The target was a bacterial YhcG N-terminal domain-containing protein.

Target sequence: MLDINFNQIIEMIEKRKNNAYRKVNEEMILLYLEVGKFLYELKENSNYGDKITTKASDFMKNNYPTIKGFTKRNIKRMIQFYSTYKEDEIATPLVTQLSWTNNLLILSGAKSKEERHFYLKLSIKNNYSKRELDRQVYFKI

Starting minibinder sequence: NIEPYAGMTIEEALAEAKALALLIESMIKDFPEEVDEDDEDLSEAELDEKLFGVAAHSYLKIKLKEVRKAIKELEEMQ

Predicted structure:
């Protein structure tokens, strides 16, 4: 058995990989807010209504097929996501720290602005602890 | 497209770009390439997670292409 703990190298690699995943999640959530804002404002300022989601989904499918995730279902979620949190300075820095799935759970489950803020804060605390602990256990086994 | 590496020597920038490419290549493997939206066995939450994963996969492929282009440009400056 070596006296030197080379497992520190694995911990360093894991830490960098986890930071990279967190940054990707943040960028994707920010993108969804931006797309949601754009389409929300088009929907509000036009007679297209729900046709905006279909038009956007078809455009992405036909013109940029290698960019995935812009289905009609997901675009509806992006619009709802933006409309719920627009001008909410407390929520905006929090939502980028959560997974998309957890953000959607809060959207569907919370009934007020105050309840959404509570679940955002709680989910960040639990997700950070659970995710970090799970990854430490996984790499050590 | 080498602006993020300004203030470095070419050797330093090239080393960082190559490390980033390897990291992105590793992360891509953790995200699904496709999702069957009509899969009856998927819950709504599972479908939403897979849709995000597919989107992340395609985003990372675009970033990898950009990083590889930067590597090629840096190698041509040597």
């Amino acid at each position: 058995m070596l006296d030197i703990n080379f497992n520190q190298i694995i911990e360093m690699i894991e830490k960098r990989k986890n930071n990279a995943y967190r940054k990707v999640n943040e960028e994707m959530i920010l993108l969804y807010l931006e797309v949601g804002k754009f389409l929300y404002e088009l929907k509000e300022n036009s007679n297209y209504g729900d046709k905006i989601t279909t038009k956007a989904s078809d455009f992405m499918k036909n013109n940029y097929p290698t960019i995935k995730g812009f289905t009609k279902r997901n675009i509806k979620r992006m619009i709802q996501f933006y409309s719920t949190y627009k001008e909410d300075e407390i929520a905006t820095p929090l939502v980028t720290q959560l997974s998309w799935t957890n953000n959607l759970l809060i959207l569907s489950g919370a009934k007020s602005k105050e309840e959404r803020h509570f679940y955002l804060k709680l989910s960040i605390k639990n997700n950070y602890s659970k995710r970090e602990l799970d990854r430490q256990v996984y790499f050590k086994i | 497209n080498i602006e993020p590496y300004a203030g470095m020597t070419i050797e330093e920038a090239l080393a960082e770009a190559k490390a980033l490419a390897l990291l992105i290549e590793s992360m891509i493997k953790d995200f699904p390439e496709e999702v069957d939206e009509d899969d009856e066995d998927l819950s709504e939450a599972e479908l939403d997670e897979k849709l995000f994963g597919v989107a992340a996969h395609s985003y990372l492929k675009i970033k990898l292409k950009e990083v590889r282009k930067a590597i090629k440009e840096l190698e041509e400056m040597q």

All structures and effects on binding reported here came from computation, and none from experiment.

## Variant 1: A56T

The substitution A56T, in helix 2 of the starting binder, was predicted to be severely damaging. The alanine had only grazed target residues V24 and M28, and with threonine the complex could not be modelled reliably. A branched side chain may have been hard to accommodate in this sequence, but there were no dependable contacts to test that idea. The starting design remained the current lead.

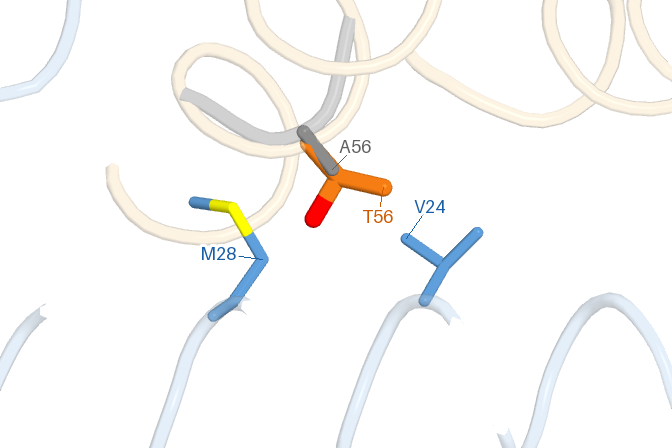
A56T laid onto the starting design's pose, with the old side chain in gray, the new one in orange and target residues V24 and M28 in blue. The close-ups each come from a single predicted structure, whose polar contacts are dashed; the text counts only contacts that most of the models share.

## Variant 2: S26E

With S26E in helix 1, the binder was predicted to bind more tightly. The serine had formed a hydrogen bond to target K17, whereas the glutamate only brushed target Y21. Direct contacts therefore did not explain the gain, although a negative charge near K17 could have supplied longer-range attraction. This variant became the current lead.

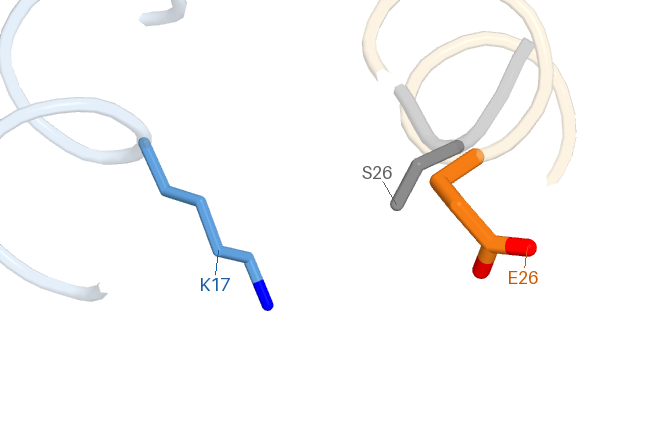
S26E shown with target K17.

## Variant 3: E44R

E44R, in helix 2, was computed to be strongly unfavorable. The glutamate had engaged target R73 through both a salt bridge and a hydrogen bond from its own backbone. The arginine still lay against R73 but brought two positive charges together, which probably caused repulsion. Binder L51 also lost contact with target R73 and N74. The substitution was discarded.

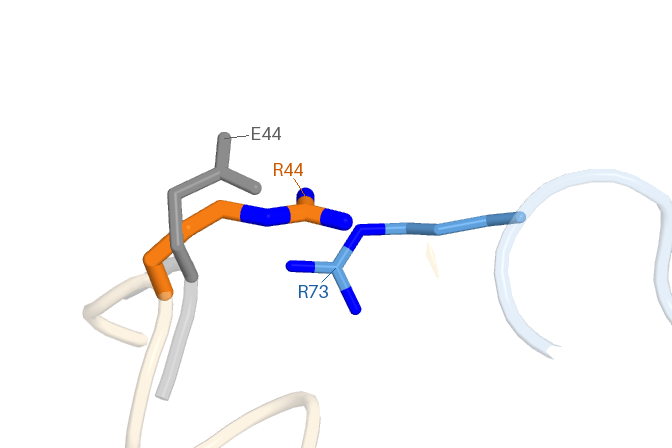
E44R shown with target R73.

## Variant 4: F52E

When F52E was introduced into helix 2, the modelled interface deteriorated. The phenylalanine had rested against target N25, M28, Y32 and W100. The glutamate retained only W100 of these, hydrogen bonding to its backbone and to neighboring T101. Binder L47 and L51 lost target R73, and binder D48 lost target L104. The new polar bonds, and a few contacts gained elsewhere, apparently could not replace an aromatic ring on this largely hydrophobic patch. F52 was kept.

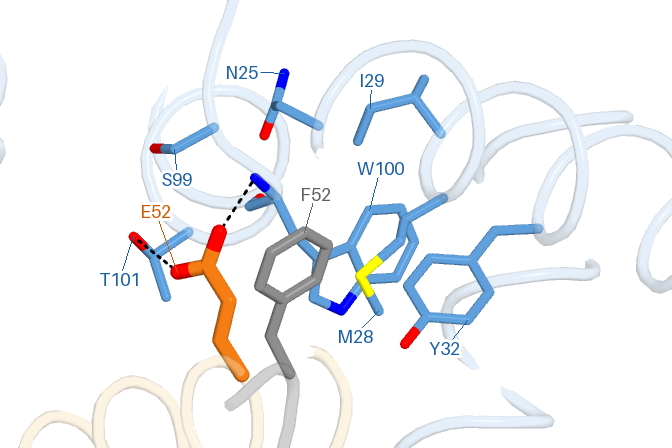
F52E shown with target residues including N25, M28, Y32, W100 and T101.

## Variant 5: E26Y

The E26Y variant, altered in helix 1, was predicted to bind much more weakly than the current lead. The glutamate's marginal contact with target Y21 gave way to a tyrosine with no persistent partner. Binder E44 gained a salt bridge to target R77, but binder E37 lost target T71 and binder L51 lost target R73 and N74. Charge may have been more useful than bulk at position 26, where glutamate was retained.

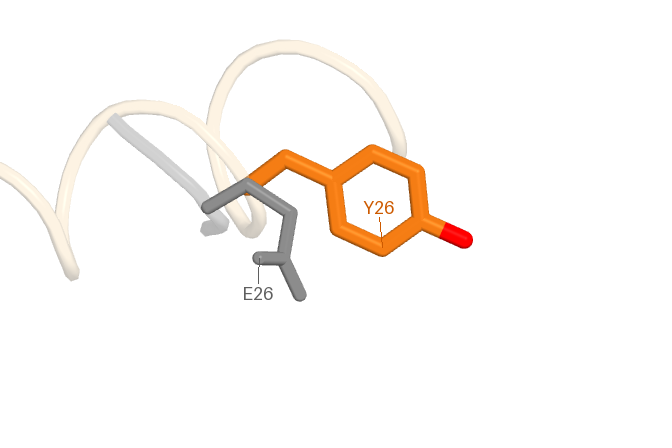
Close-up of E26Y, with no target residue near enough to be drawn.

## Variant 6: E37R

E37R, in the loop between the binder's helices, was predicted to be highly damaging. The glutamate had leaned on target T71, which the arginine scarcely reached. Binder L47 and L51 came away from target R73, although binder A56 and Y59 gained contacts with target M28 and V24, respectively. A positive charge was plausibly ill suited to a target surface carrying K68, R73 and R77. The current lead was unchanged.

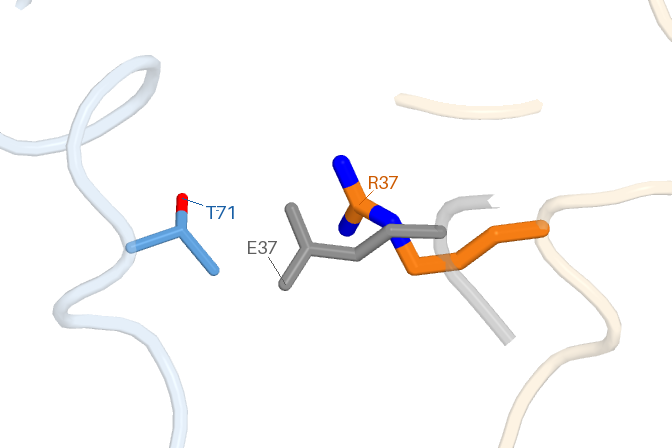
E37R shown with target T71.

## Variant 7: E44W

With E44W in helix 2, the modelled interface deteriorated sharply. The tryptophan touched target R73 but preserved neither the salt bridge nor the backbone hydrogen bond. Binder L47 and L51 also lost their contacts with R73. Because a neutral ring fared badly, as arginine had, repulsion alone seemed insufficient to explain the sensitivity of this position; losing the glutamate's own interactions probably mattered too. E44 stayed in place.

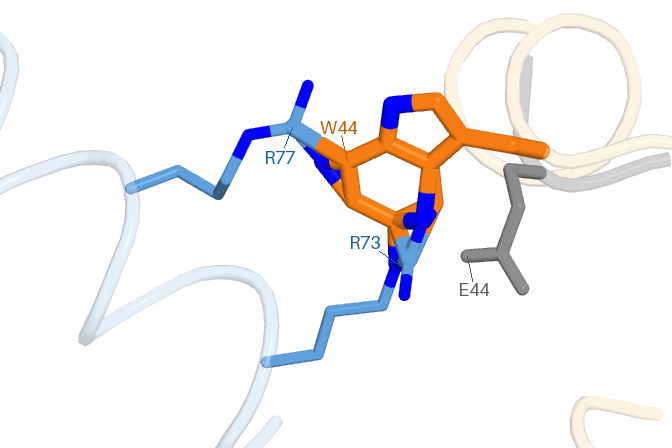
E44W shown with target R73 and R77.

## Variant 8: A56T

A56T in helix 2, this time made on the lead carrying S26E, was predicted to be advantageous. Where alanine had just skimmed target V24 and M28, threonine settled against M28, presumably helped by its extra methyl group. Nearby, binder F52 exchanged polar target N25 for hydrophobic I29.

The same substitution had been severely damaging in the model of the starting design, which differed only at position 26. Its predicted effect thus depended on the background, for reasons the contacts did not reveal. The binder with both S26E and A56T became the current lead.

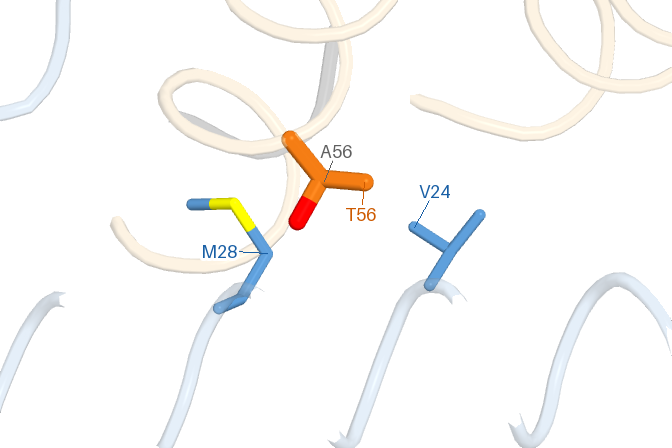
A56T shown with target V24 and M28.

## Variant 9: I62F

The helix 2 substitution I62F was computed to be unfavorable. Both side chains contacted target I67, so the larger ring found no additional partner. Meanwhile, binder E37 lost target T71, and binder E44 and L47 lost their interactions with target R73. The added bulk may have shifted the binder enough to loosen these distant contacts. Isoleucine was retained.

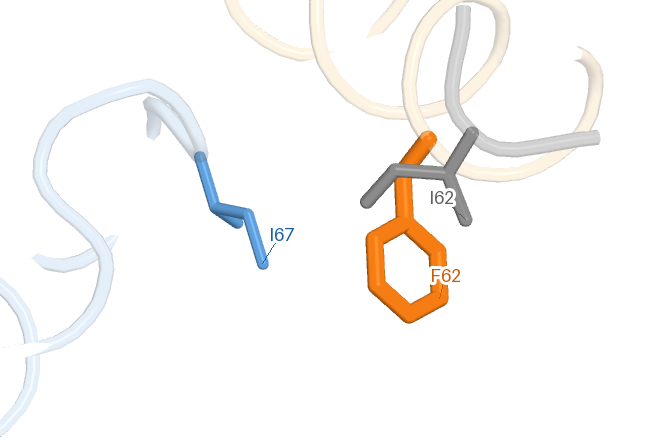
I62F shown with target I67.

## Variant 10: L23I

After L23I in helix 1, the binder was predicted to bind more weakly. The leucine had sat against target A20, whereas the isoleucine made only a glancing contact. The two residues are similar in size and hydrophobicity, but isoleucine branches closer to the backbone and probably reached the small alanine side chain less well. The substitution was not adopted.

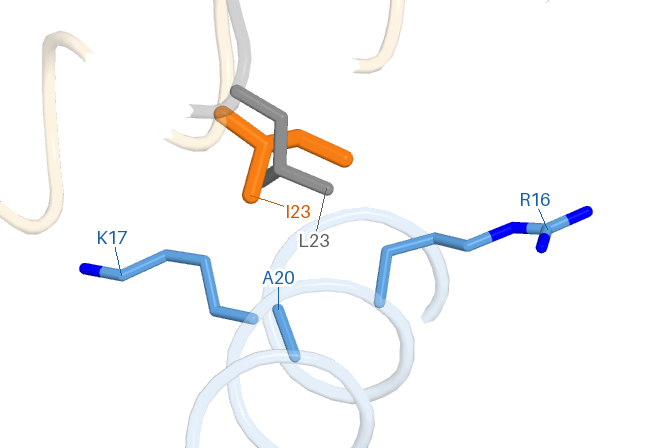
L23I shown with target R16, K17 and A20.

## Variant 11: S58E

S58E, in helix 2, was predicted to be severely damaging. The serine had nestled against target I67 and K68 and formed a hydrogen bond to the K68 backbone. No trustworthy arrangement of the complex emerged with glutamate. Although a nearby lysine might seem to invite an acidic residue, the close approach to this target loop probably required a small side chain able to bond to the main chain. S58 was kept.

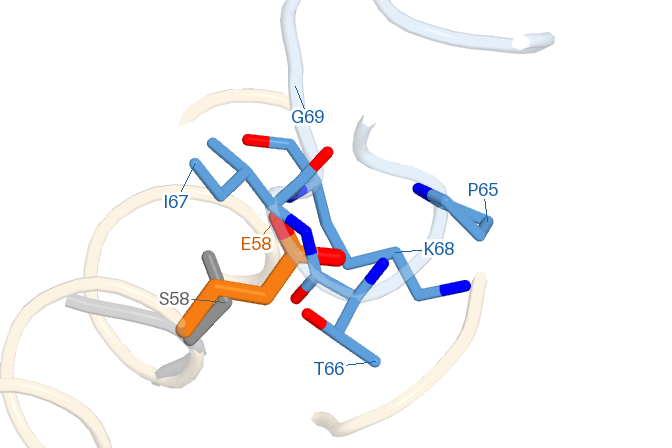
S58E laid onto the current lead's pose, beside target residues P65 to G69.

## Variant 12: D30N

D30N, in helix 1, was computed to be very unfavorable. The aspartate had lain against target Y21 and hydrogen bonded to it, while the asparagine variant could not be placed on the target with confidence. Since the substitution largely preserved shape, the negative charge appeared important. A carboxylate is a strong acceptor for a tyrosine hydroxyl, and target K17, its salt-bridge partner in the starting design, may still have attracted it. The lead retained D30.

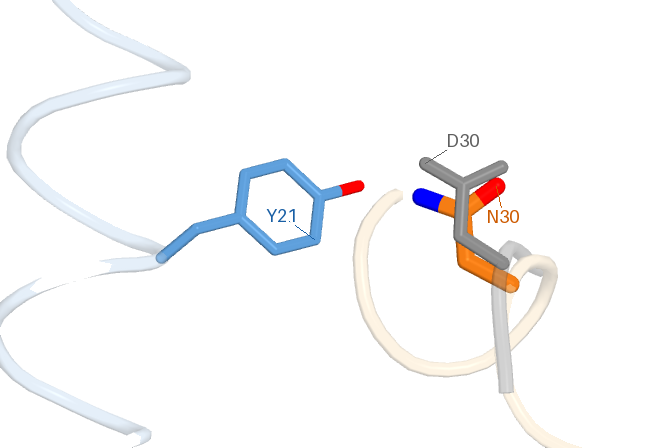
D30N laid onto the current lead's pose, beside target Y21.

## Variant 13: L47R

With L47R in helix 2, the modelled interface deteriorated. The leucine had rested on target R73, but the arginine made no lasting contact, possibly because the like charges kept apart. Contacts appeared elsewhere, including binder E49 with target K130 and binder L51 with target G69. However, binder F52 lost target I29 and binder T56 lost target M28, undoing the hydrophobic contacts that had arrived with A56T. The variant was set aside.

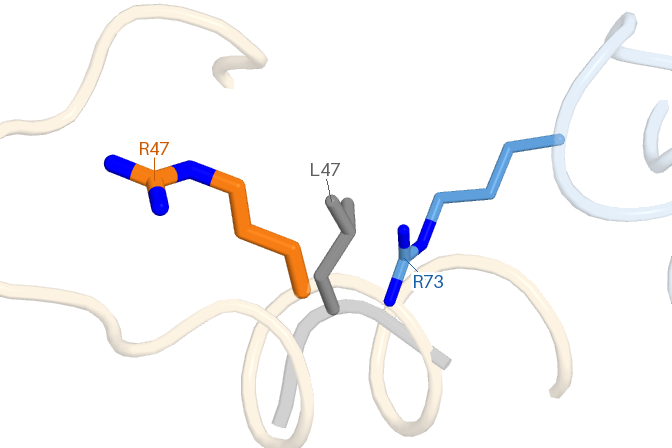
L47R shown with target R73.

## Variant 14: E44D

The E44D variant, altered in helix 2, was predicted to bind far more weakly. In the current lead, E44 held target R73 through its backbone hydrogen bond. The aspartate formed a salt bridge to R73 but lost that bond, and binder L23, E37 and L47 parted from target A20, T71 and R73, respectively. Negative charge alone was evidently insufficient. All three replacements at position 44 had lost the backbone bond, suggesting that glutamate supported a particular local geometry, and it was retained.

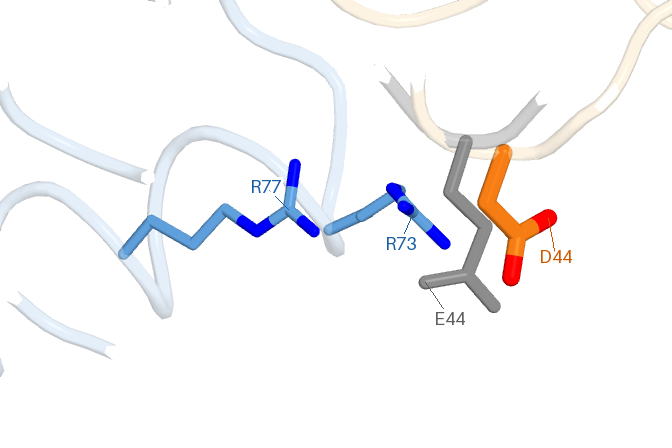
E44D shown with target R73 and R77.

## Variant 15: D48E

D48E, in helix 2, was predicted to be damaging. Both acids formed salt bridges with target R73 and R77, but the glutamate lay along R77 and gave up the aspartate's contact with target L104. Binder L23 and E37 lost their target partners, and binder E44 lost its backbone bond to R73. The extra methylene may have preserved the charge pairing at the expense of the surrounding fit. D48 was kept.

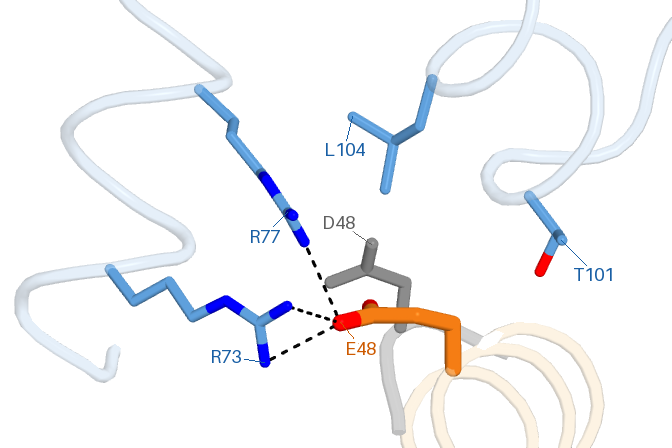
D48E shown with target R73, R77, T101 and L104.

## Variant 16: E26Q

E26Q, in helix 1, was computed to be strongly unfavorable. The glutamate had made only fleeting contact with target K17 and Y21, yet its neutral counterpart yielded no reliable model of the complex. Glutamate had now outperformed serine, tyrosine and glutamine here. That pattern was consistent with an electrostatic contribution near K17, although no salt bridge confirmed it. The current lead stood.

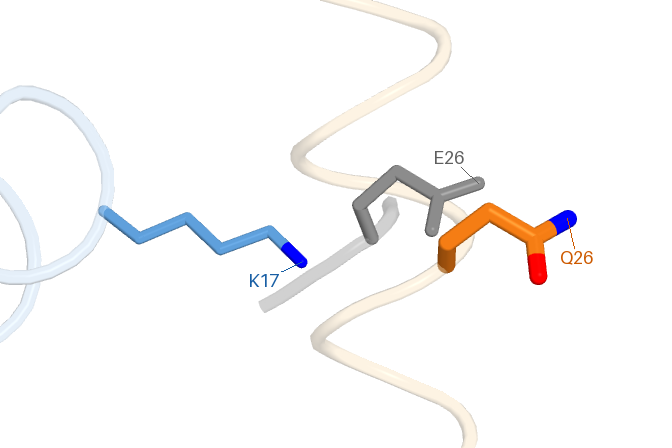
E26Q shown with target K17.

## Variant 17: L51Q

With L51Q in helix 2, the binder was predicted to bind more weakly. The leucine had contacted target R73 and N74, whereas the glutamine offered a hydrogen bond to R73 alone. Binder E44 and L47 lost their interactions with that arginine, and binder E37 lost target T71. Nonpolar contact seemed to suit this site better than an added polar bond, perhaps because an arginine side chain has a long aliphatic stem. Leucine was retained.

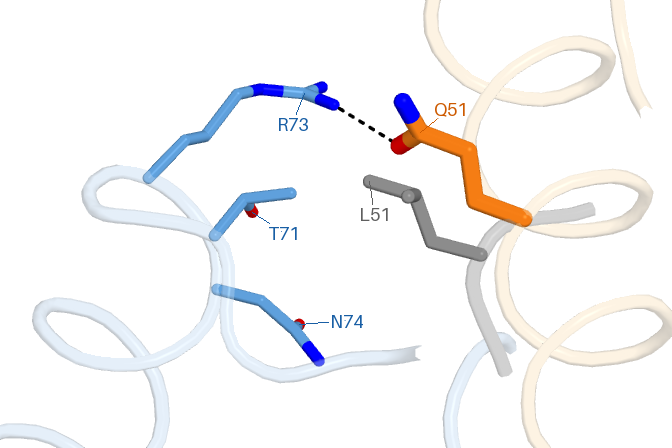
L51Q shown with target T71, R73 and N74.

## Variant 18: E37L

When E37L was made in the binder's loop, the modelled interface deteriorated markedly. Unlike the glutamate, the leucine held no stable contact with target T71 or any other target residue. Binder Y59 gained target V24, but binder L47, F52 and T56 lost target R73, I29 and M28, respectively. Both a basic and a hydrophobic replacement had fared badly, suggesting that the acid helped position the loop near the basic target surface. The substitution was rejected.

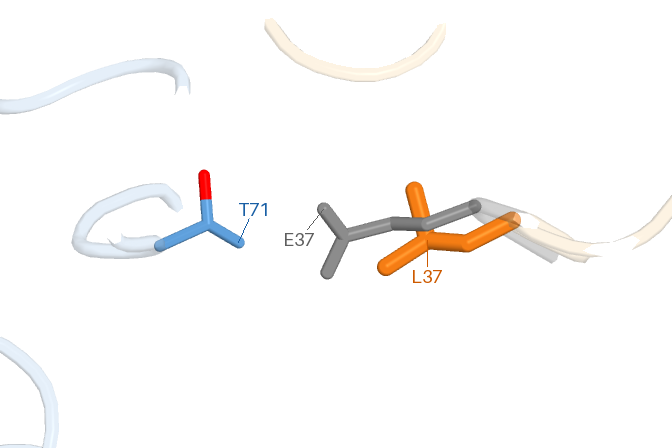
E37L shown with target T71.

## Final design and target preferences

The best design overall carried S26E and A56T. It was predicted to bind much more tightly than the starting binder, and its interface was modelled with confidence.

Final sequence: NIEPYAGMTIEEALAEAKALALLIEEMIKDFPEEVDEDDEDLSEAELDEKLFGVATHSYLKIKLKEVRKAIKELEEMQ

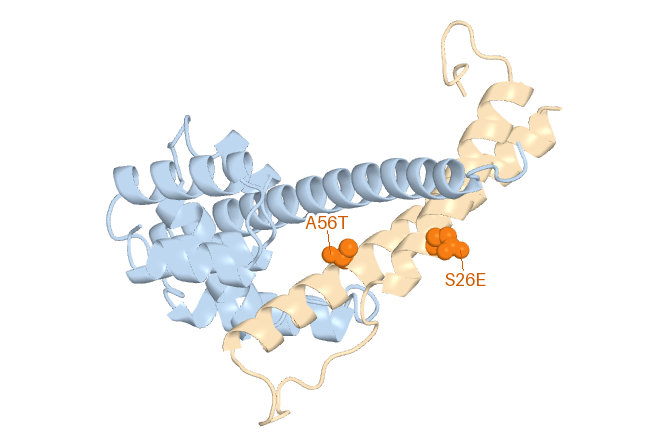
The whole final complex, with the target in pale blue, the binder in pale orange and the side chains that differ from the start as orange spheres.

The predictions favored acidic binder residues of specific length around the target's basic and polar groups. These were D48 bridging target R73 and R77, E44 near target R73, E37 at target T71, and E26 and D30 near target K17 and Y21. Binder L47 and L51 supplied nonpolar contacts to target R73.

On the target's hydrophobic surface, the models favored aromatic F52 against target M28, I29, Y32 and W100, and L23 against target A20. T56 helped beside target M28, but only in the background containing E26. The target loop at I67 and K68 was best served by the small, hydrogen-bonding S58 and the aliphatic I62. Binder M27, F31, V54, Y59 and L60 also made contacts but were not varied.

The predictions argued against placing positive charge near target R73, neutralizing the acids, trading hydrophobic contacts for hydrogen bonds, or enlarging the residues that faced the target loop. Even conservative exchanges of aspartate and glutamate, or of leucine for its isomer isoleucine, were computed to weaken binding.